The target was a DUF2293 domain-containing protein from an unclassified Gemmatimonadota bacterium.

Target sequence: MSAALGFRVKSGWAAAVLLTGPKTAPRVVDSRIVELSDAKVPHSRQPYHAGMGTAQTNRHIVDRLVRGIERFSRLSLAALVAEHRAEHQLRAAGVVVSSLIDPATIASPHMRAHASEGRLFRAVTASGLERCGLAAAVVLERDVYDRLARKLRRAPATVKAQVAALGDGVGRWRAEQKVAAAAAWLVLSGG

Starting minibinder: DREEIEREVRELQDEAARQIDAGNPAAARLAAERYARLAEDPVDDDDIIERGFDLLQRLQELQ

Predicted starting complex, target first:
Amino acid sequence: MSAALGFRVKSGWAAAVLLTGPKTAPRVVDSRIVELSDAKVPHSRQPYHAGMGTAQTNRHIVDRLVRGIERFSRLSLAALVAEHRAEHQLRAAGVVVSSLIDPATIASPHMRAHASEGRLFRAVTASGLERCGLAAAVVLERDVYDRLARKLRRAPATVKAQVAALGDGVGRWRAEQKVAAAAAWLVLSGG
Amino acid sequence: DREEIEREVRELQDEAARQIDAGNPAAARLAAERYARLAEDPVDDDDIIERGFDLLQRLQELQ
């Protein structure tokens, strides 16, 4: 049976939802948090920060943390995909992010550090999935429901309610899980 | 204090969003400059930060 993954990427982690068909009425097979950085490594969720409110200026420290994140996220995503491929045919995943802002356009070093982390974790998520042979489709959070509504030929309010209802019986079902599910549904529907 | 700063930042982000939707990008940029200045103190609310970048991207798209 066809299935699709959806992710909502945050700094150092992602909400990951697996949906299976039919595409008119999918159901949640799995919903979990995927770690994209090694919790045992200090500062691994914020490699561009030296502390709260402070950008890291030591390029050697940043490069080391980023290389570790690239390796850790690759292994974490490979394990997730391998687990689900035991029972499901996976070809694509939706990857939801809050923005695609270029950090170079941000003057504040502290805010630029945040934007750099957003870019990094989006990139390692998409790359990790593509290394597993999945087509990774990046979608802005502000767009995901409208795109899904157009694909399903349903009203956006109806789609939002349907995505919320997918979480019946699933433990944590908050904004991150909902948009991850919406992206999985979009991919499941050819999206 | 931090909670008051974060509330004021959210109010200015709401104003920027309203001005974008109304087709007033100059007014939106003014609101964005004000909240960005307030947020230069450590703001640890992930939703504020993400929304700020989304709004900035929308403003860049209007240029």
């Amino acid at each position: 049976m066809s299935a699709a993954l959806g992710f909502r990427v945050k700094s150092g982690w992602a909400a990951a939802v697996l949906l299976t068909g039919p595409k008119t009425a999918p159901r949640v097979v799995d919903s979990r948090i995927v770690e994209l950085s090694d919790a045992k490594v200090p500062h691994s969720r914020q490699p561009y920060h030296a502390g709260m409110g402070t950008a890291q200026t030591n390029r050697h420290i940043v490069d080391r943390l980023v290389r570790g994140i690239e390796r850790f996220s690759r292994l974490s995503l490979a394990a997730l995909v391998a687990e689900h491929r035991a029972e499901h045919q996976l070809r694509a995943a939706g990857v939801v992010v809050s923005s695609l802002i270029d950090p170079a356009t941000i003057a504040s070093p502290h805010m630029r550090a945040h934007a750099s982390e957003g870019r990094l974790f989006r990139a390692v998520t998409a790359s990790g999935l593509e290394r597993c042979g999945l087509a990774a489709a990046v979608v802005l959070e502000r767009d995901v429901y409208d795109r899904l509504a157009r694909k399903l030929r349903r009203a956006p309010a109806t789609v939002k309610a349907q995505v919320a209802a997918l979480g019946d019986g699933v433990g944590r079902w908050r904004a991150e899980q909902k948009v991850a599910a919406a992206a999985a549904w979009l991919v499941l529907s050819g999206g | 204090d931090r909670e008051e700063i974060e509330r004021e930042v959210r109010e200015l982000q709401d104003e920027a969003a309203r001005q974008i939707d109304a087709g007033n990008p100059a007014a939106a940029r003014l609101a964005a400059e004000r909240y960005a200045r307030l947020a230069e103190d450590p703001v640890d609310d992930d939703d504020i930060i993400e929304r700020g970048f989304d709004l900035l991207q929308r403003l860049q798209e209007l240029q």

Every structure and every effect on binding described here came from computational prediction rather than measurement.

The first candidate was Ile49Val+Gln57Tyr, both in the binder's third helix. Ile49 lay against target Met111 and His114, while Gln57 hydrogen-bonded to the backbone of target Leu100. In our computational screen, the pair was predicted to weaken binding sharply. The model found no reliable pose, so there were no new contacts to interpret, and the starting design remained the parent sequence.

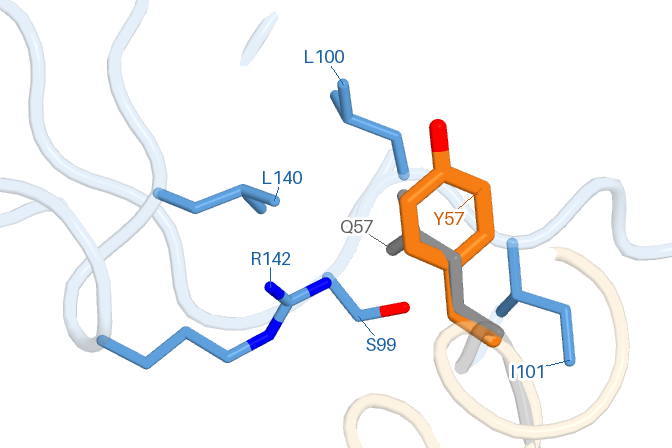
Gln57Tyr near target Ser99, Leu100 and Ile101, with the old side chain gray, the new one orange and target residues blue. In every panel, a dashed line is a polar contact in that particular model; the discussion ignores those that don't recur across predictions.

Glu50Tyr+Asp54Ser replaced two acids on that helix. Glu50 formed salt bridges with target Arg8 and Lys10, and Asp54 with target Arg142. This binder ended up with far worse predicted binding, again without a trustworthy pose. Removing two partners for the target's positive charges was a plausible cause.

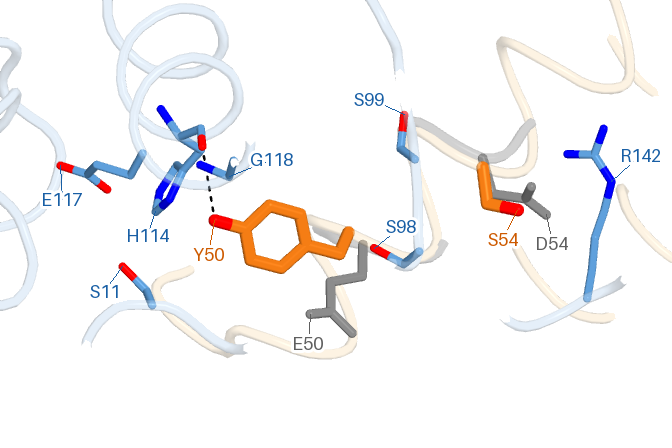
Glu50Tyr+Asp54Ser with target Ser98, His114 and Arg142.

Next came Asp41Gly+Phe53Leu. Asp41, in the loop before the third helix, had no lasting contact, whereas Phe53 sat among target Ile101, Ile106, Met111, His114 and Ala115. With these edits introduced, predicted affinity rose, and the candidate became the parent sequence. Leu53 kept all those partners except Ile106 and gained a backbone hydrogen bond to target Ser99. Gly41 only grazed the target, but binder Ala39 and Glu40 now hydrogen-bonded to His110. Glycine may have let the loop settle, or leucine may have fitted the hydrophobic patch better.

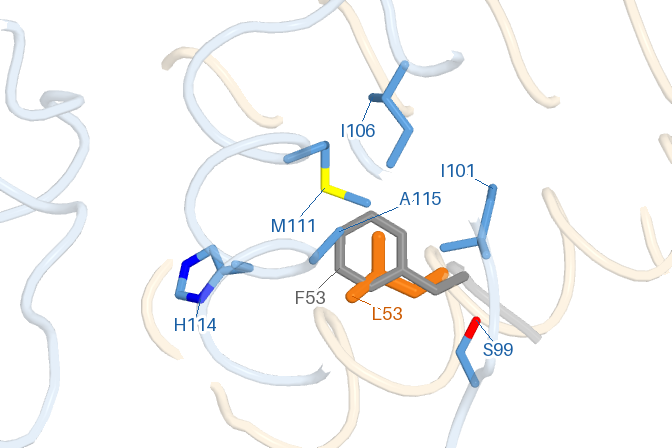
Phe53Leu among target Ile101, Ile106, Met111, His114 and Ala115.

Leu53Val+Leu56Val shortened that leucine and another a turn further along, which touched target Ile101 and Ile106. The screen predicted much weaker binding. Val53 reached only Ala115, and Val56 only Ile101. Valine was probably too short to cover the patch, and its branching near the backbone also suits helices poorly.

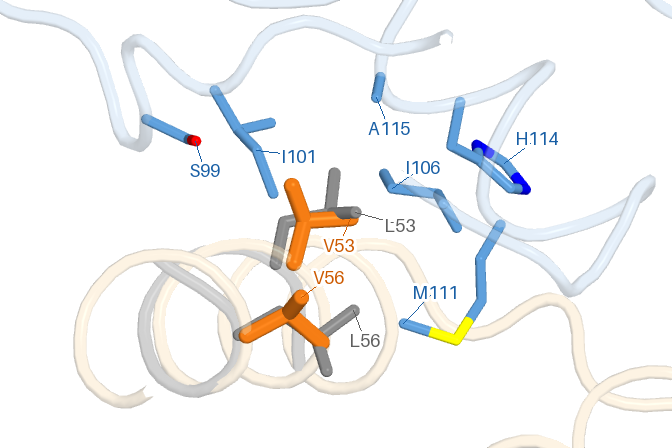
Leu53Val+Leu56Val facing target Ile101, Ile106, Met111 and Ala115.

Leu53Ile+Gln60His changed the same central leucine along with a glutamine that rested on target Ile101 and hydrogen-bonded to Thr105. Here the modelled binder ended up binding worse. Ile53 held His114 and Ala115 but lost Ile101 and Met111, and His60 merely brushed Thr105. Isoleucine has leucine's volume, so shape seemed to matter, although the lost hydrogen bond could also have contributed.

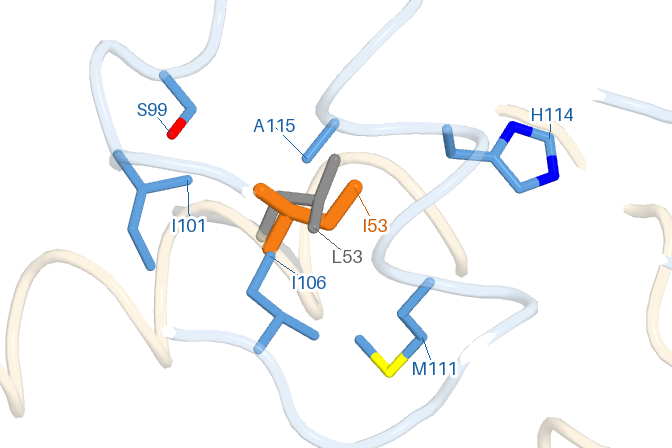
Leu53Ile beside target Ile101, Met111, His114 and Ala115.

In Arg2Gln+Ile49Met, the first-helix arginine had leaned on target Met52, and the isoleucine by now touched only target His114. With both introduced, computed affinity rose, and this became the parent sequence. Met49 spanned His110, Met111 and His114, while Gln2 scarcely met Met52. Binder Tyr35 also gained Met111, and binder Asp47 paired with target Lys10. Methionine's long, flexible chain offered the likelier explanation, though it was not tested alone.

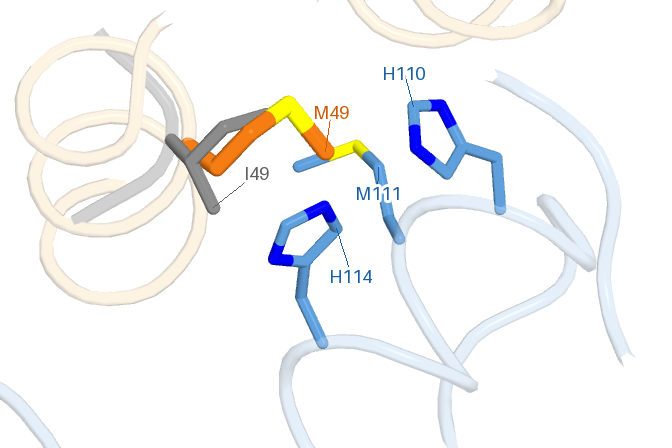
Ile49Met against target His110, Met111 and His114.

Glu40Tyr+Leu56Phe put aromatic rings at two binder positions. Glu40 hydrogen-bonded to target Ser108 and the His110 backbone, and Leu56 contacted target Ile101 and Met111. The pair was predicted to weaken binding greatly. Tyr40 gave up both hydrogen bonds and lay on target Pro109, while Phe56 added Ile106. The extra hydrophobic contact apparently did not repay the lost polar bonds or the added bulk.

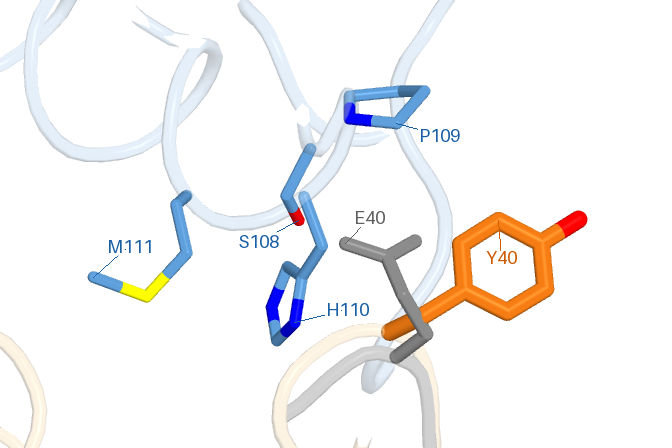
Glu40Tyr near target Ser108, Pro109 and His110.

Glu40Ile+Glu50Trp replaced that same glutamate and the one bridging target Arg8 and Lys10. The binder ended up binding far worse in the model. Ile40 made only glancing contact. Trp50 spread over target Lys10, Ser11, Ser98 and Gly118 but could form no salt bridges, and binder Asp46 lost its own bridge to Lys10. This basic patch seemed to need charge more than surface coverage.

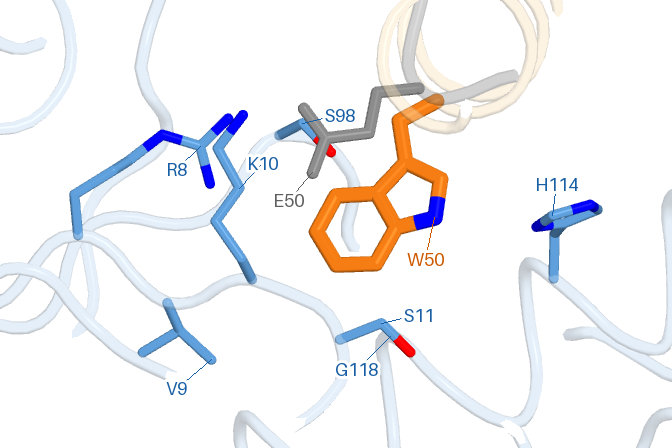
Glu50Trp with target Arg8, Lys10, Ser11, Ser98 and Gly118.

Gln13Asn+Arg29Gln altered the binder's first and second helices, at positions with no steady target contact. With these edits in place, predicted affinity fell. Neither new residue engaged the target, so the contacts did not explain the result. An effect on the binder's own fold was possible, since asparagine favors helices less than glutamine does.

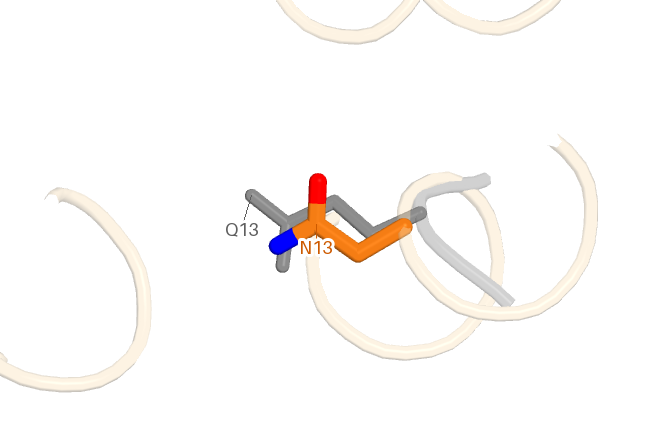
Gln13Asn, with no target residue close enough to be drawn.

Ala39His+Val43Ser followed. Ala39, ending the second helix, touched target Met111 and made a backbone hydrogen bond to His110, while Val43 in the loop skimmed target Met52 and His110. Our screen predicted a large loss of binding. His39 kept alanine's contacts, Ser43 still skimmed His110, and binder Glu40 stopped resting against that histidine. Such small shifts hardly accounted for so large a drop.

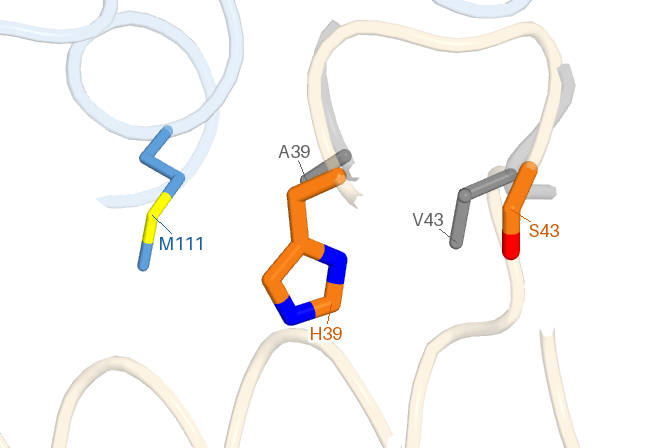
Ala39His+Val43Ser, shown with target Met111.

Gly41Met+Gln57Asn changed the loop glycine, which grazed target Gly53 and His110, and the glutamine bonded to the target's Leu100 backbone. This candidate ended up with much poorer modelled binding. Met41 gained no real contact, and Asn57 touched Ile101 but lost the hydrogen bond. Asparagine was probably too short to make it, and the loop may also have missed glycine's freedom.

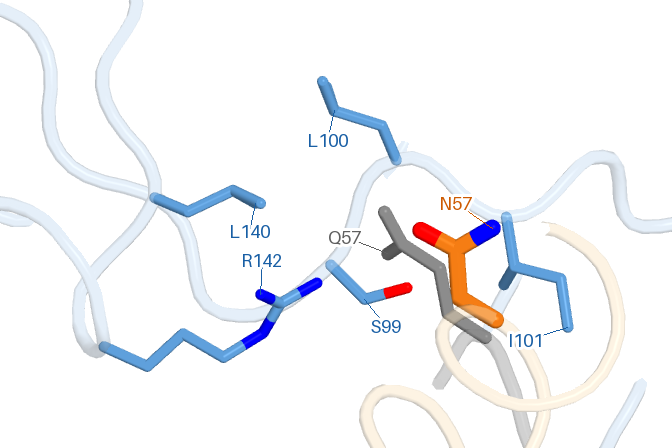
Gln57Asn near target Ser99, Leu100 and Ile101.

Glu40Arg+Met49Ile reversed the charge beside target Ser108 and His110 and restored isoleucine where methionine spanned His110, Met111 and His114. With the pair introduced, predicted affinity fell steeply. Arg40 found no stable partner, Ile49 reached only His114, and binder Tyr35 and Ala39 both lost Met111. Either edit could have loosened the hold on this part of the target.

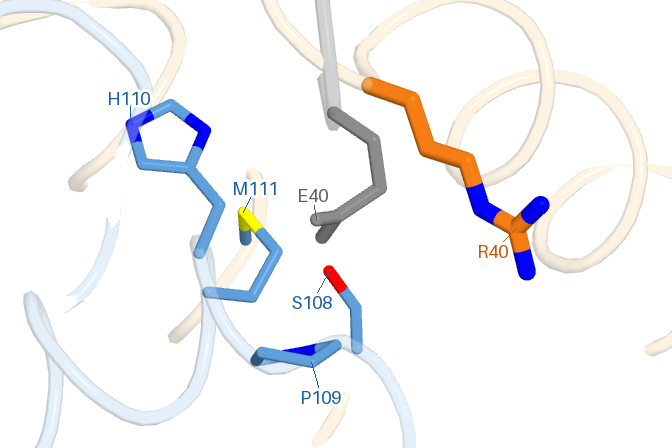
Glu40Arg near target Ser108, His110 and Met111.

Leu53Phe+Glu61Phe returned the original ring to the hydrophobic patch around target Ile101 and Met111, and replaced an acid paired with target Arg142. The calculation predicted far weaker binding. Phe53 regained Ile106, but Phe61 made no lasting contact and binder Glu40 lost His110. The missing salt bridge was one likely cost, and the larger ring at 53 may have been another.

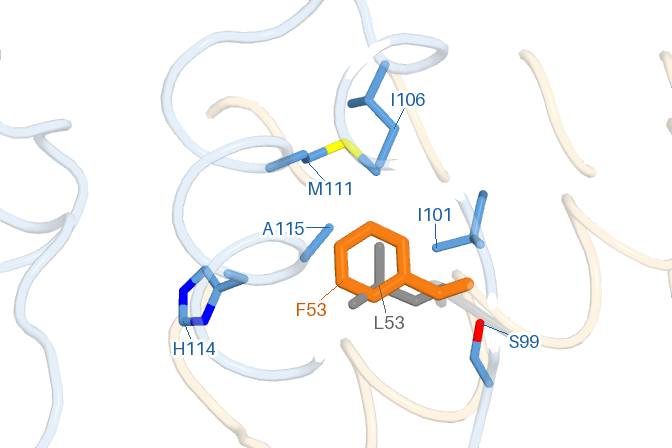
Leu53Phe among target Ile101, Ile106, Met111, His114 and Ala115.

Ala36Thr+Pro42Arg involved a second-helix alanine just within reach of target Ser108 and Met111, and a loop proline that brushed target Met52. The binder ended up with better predicted binding and became the parent sequence. Thr36 settled on Met111 as binder Tyr35 and Ala39 left it. Arg42 itself did little, but the loop around it gained hydrogen bonds: binder Gly41 to target Gly53, Val43 to His110, and Asp44 to His49. Removing proline's constraint may have allowed this fit, though threonine's share could not be separated.

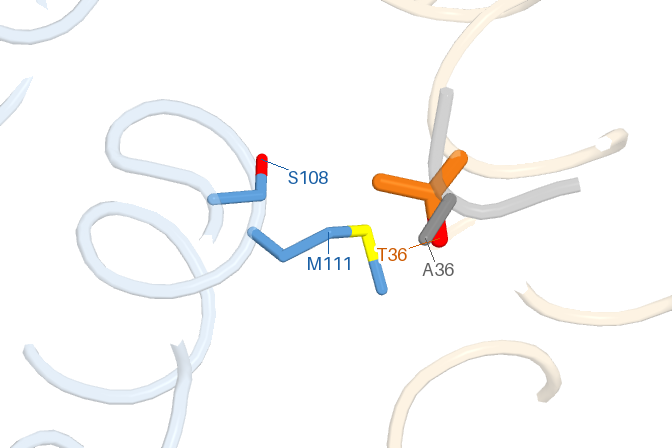
Ala36Thr beside target Ser108 and Met111.

Glu40Ala+Arg58Leu removed two binder charges. Glu40 now only grazed target Gly53, Ser108 and His110, and Arg58 lay against the like-charged target Arg142. With these edits introduced, computed affinity held about steady, and the parent sequence was retained. Ala40 remained peripheral and Leu58 still lay on Arg142. The rearranged loop apparently no longer depended on Glu40, and relieving the repulsion at 58 brought no evident net gain.

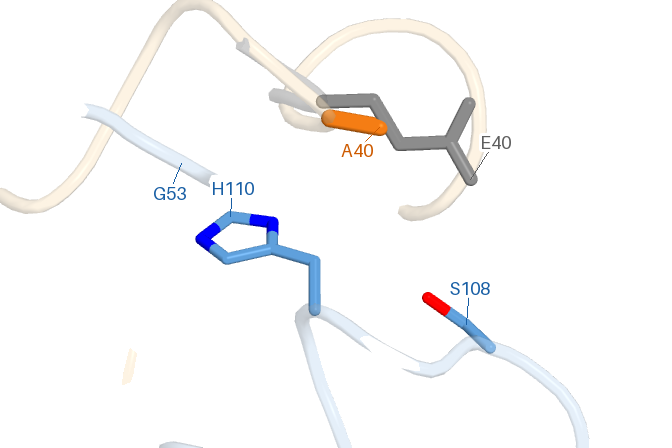
Glu40Ala near target Gly53, Ser108 and His110.

Asp44Tyr+Glu50Leu replaced two well-connected binder acids. Asp44 hydrogen-bonded to target His49, His110, His114 and the Gly53 backbone, while Glu50 still bridged Arg8 and Lys10. The pair was predicted to weaken binding severely. The pose shifted, taking Tyr44 to target Gln46 and Leu50 to Ser99 and Ala115, and the loop's backbone bonds to Gly53 and His110 vanished. One or both acids had probably been holding the binder in register.

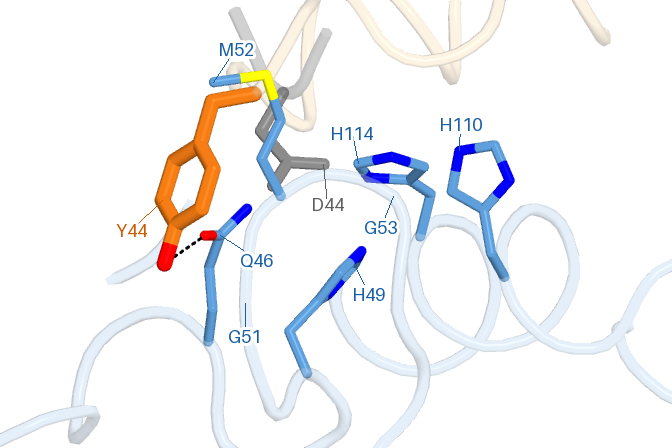
Asp44Tyr with target Gln46, His49, Gly53, His110 and His114.

Glu40Arg+Met49Ile was then tried on the current parent sequence, where Glu40 was marginal and Met49 still covered target His110, Met111 and His114. Once more the modelled binder ended up binding far worse. Arg40 stayed peripheral, Ile49 kept only His114, binder Asp44 lost its bond to target His49, and binder Asp47 lost Lys10. Since alanine had been tolerated at 40, suspicion fell on the loss of methionine, although arginine could have carried its own penalty.

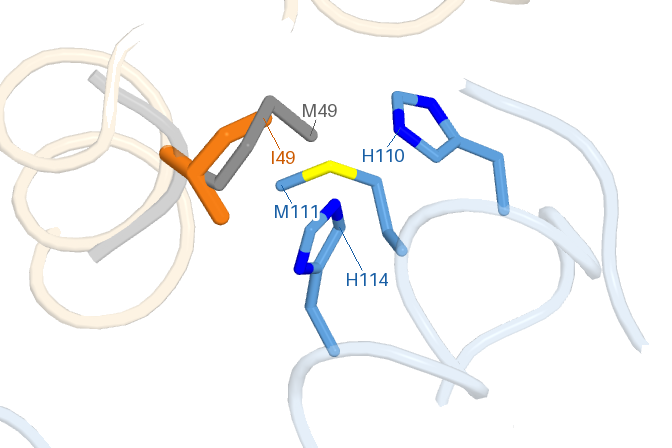
Met49Ile against target His110, Met111 and His114.

Met49Phe+Glu50Asp put a ring in place of that methionine and shortened the acid bridging target Arg8 and Lys10. With both introduced, predicted affinity fell. Phe49 kept methionine's partners and Asp50 kept both salt bridges, but the binder's loop lost the bonds from Val43 to target His110 and from Asp44 to Gly53. A stiffer ring or a shorter acid may have nudged the loop out of place.

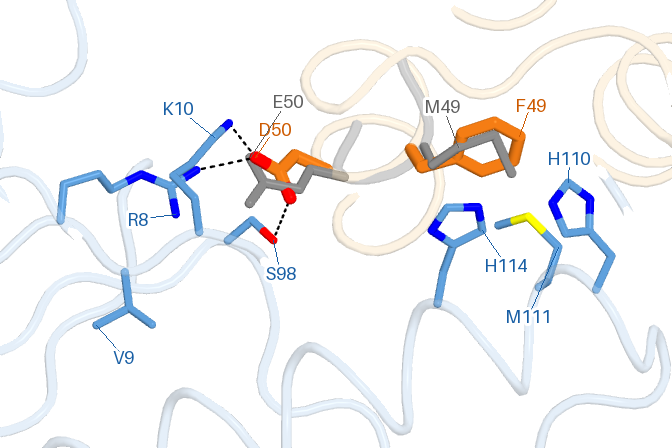
Met49Phe+Glu50Asp with target Arg8, Lys10, Ser98, His110, Met111 and His114.

The best design overall carried Arg2Gln+Ala36Thr+Asp41Gly+Pro42Arg+Ile49Met+Phe53Leu. It had a confidently modelled interface and was predicted to bind far better than the starting design.

Final minibinder: DQEEIEREVRELQDEAARQIDAGNPAAARLAAERYTRLAEGRVDDDDIMERGLDLLQRLQELQ

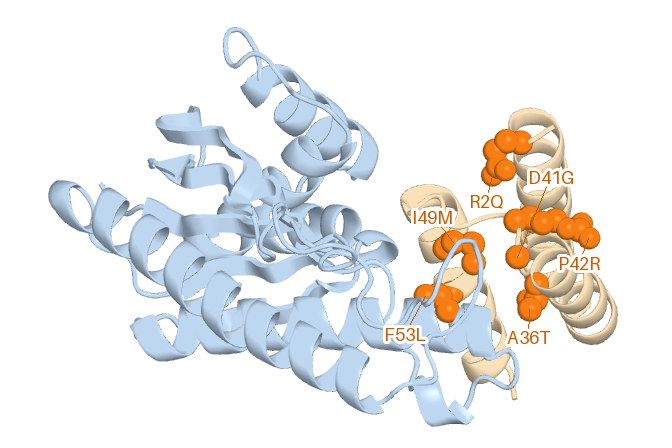
The final complex, with the target pale blue, the binder pale orange and side chains that differ from the start as orange spheres.

The predictions favored a third helix that laid flexible aliphatic side chains on the target's Ile101, His110, Met111, His114 and Ala115: methionine at binder position 49 and leucine at 53, with Leu56 retained and Thr36 reaching in from the second helix. Acids flanked this center, with binder Asp46, Asp47 and Glu50 facing target Lys10, Glu50 also reaching Arg8, and Asp54 and Glu61 facing Arg142. Glutamines at 57 and 60 supplied hydrogen bonds to the target's Leu100 and Ile101 backbone and to Thr105. The favored loop had glycine at 41, no proline at 42, and Asp44 set among the target's histidines.

Because edits came in pairs, these preferences were inferences. The predictions argued against valine, isoleucine or aromatic replacements at 49 and 53, against shortening Gln57, and above all against trading the acid at 50 for a hydrophobic residue, a change that was never part of a tolerated candidate.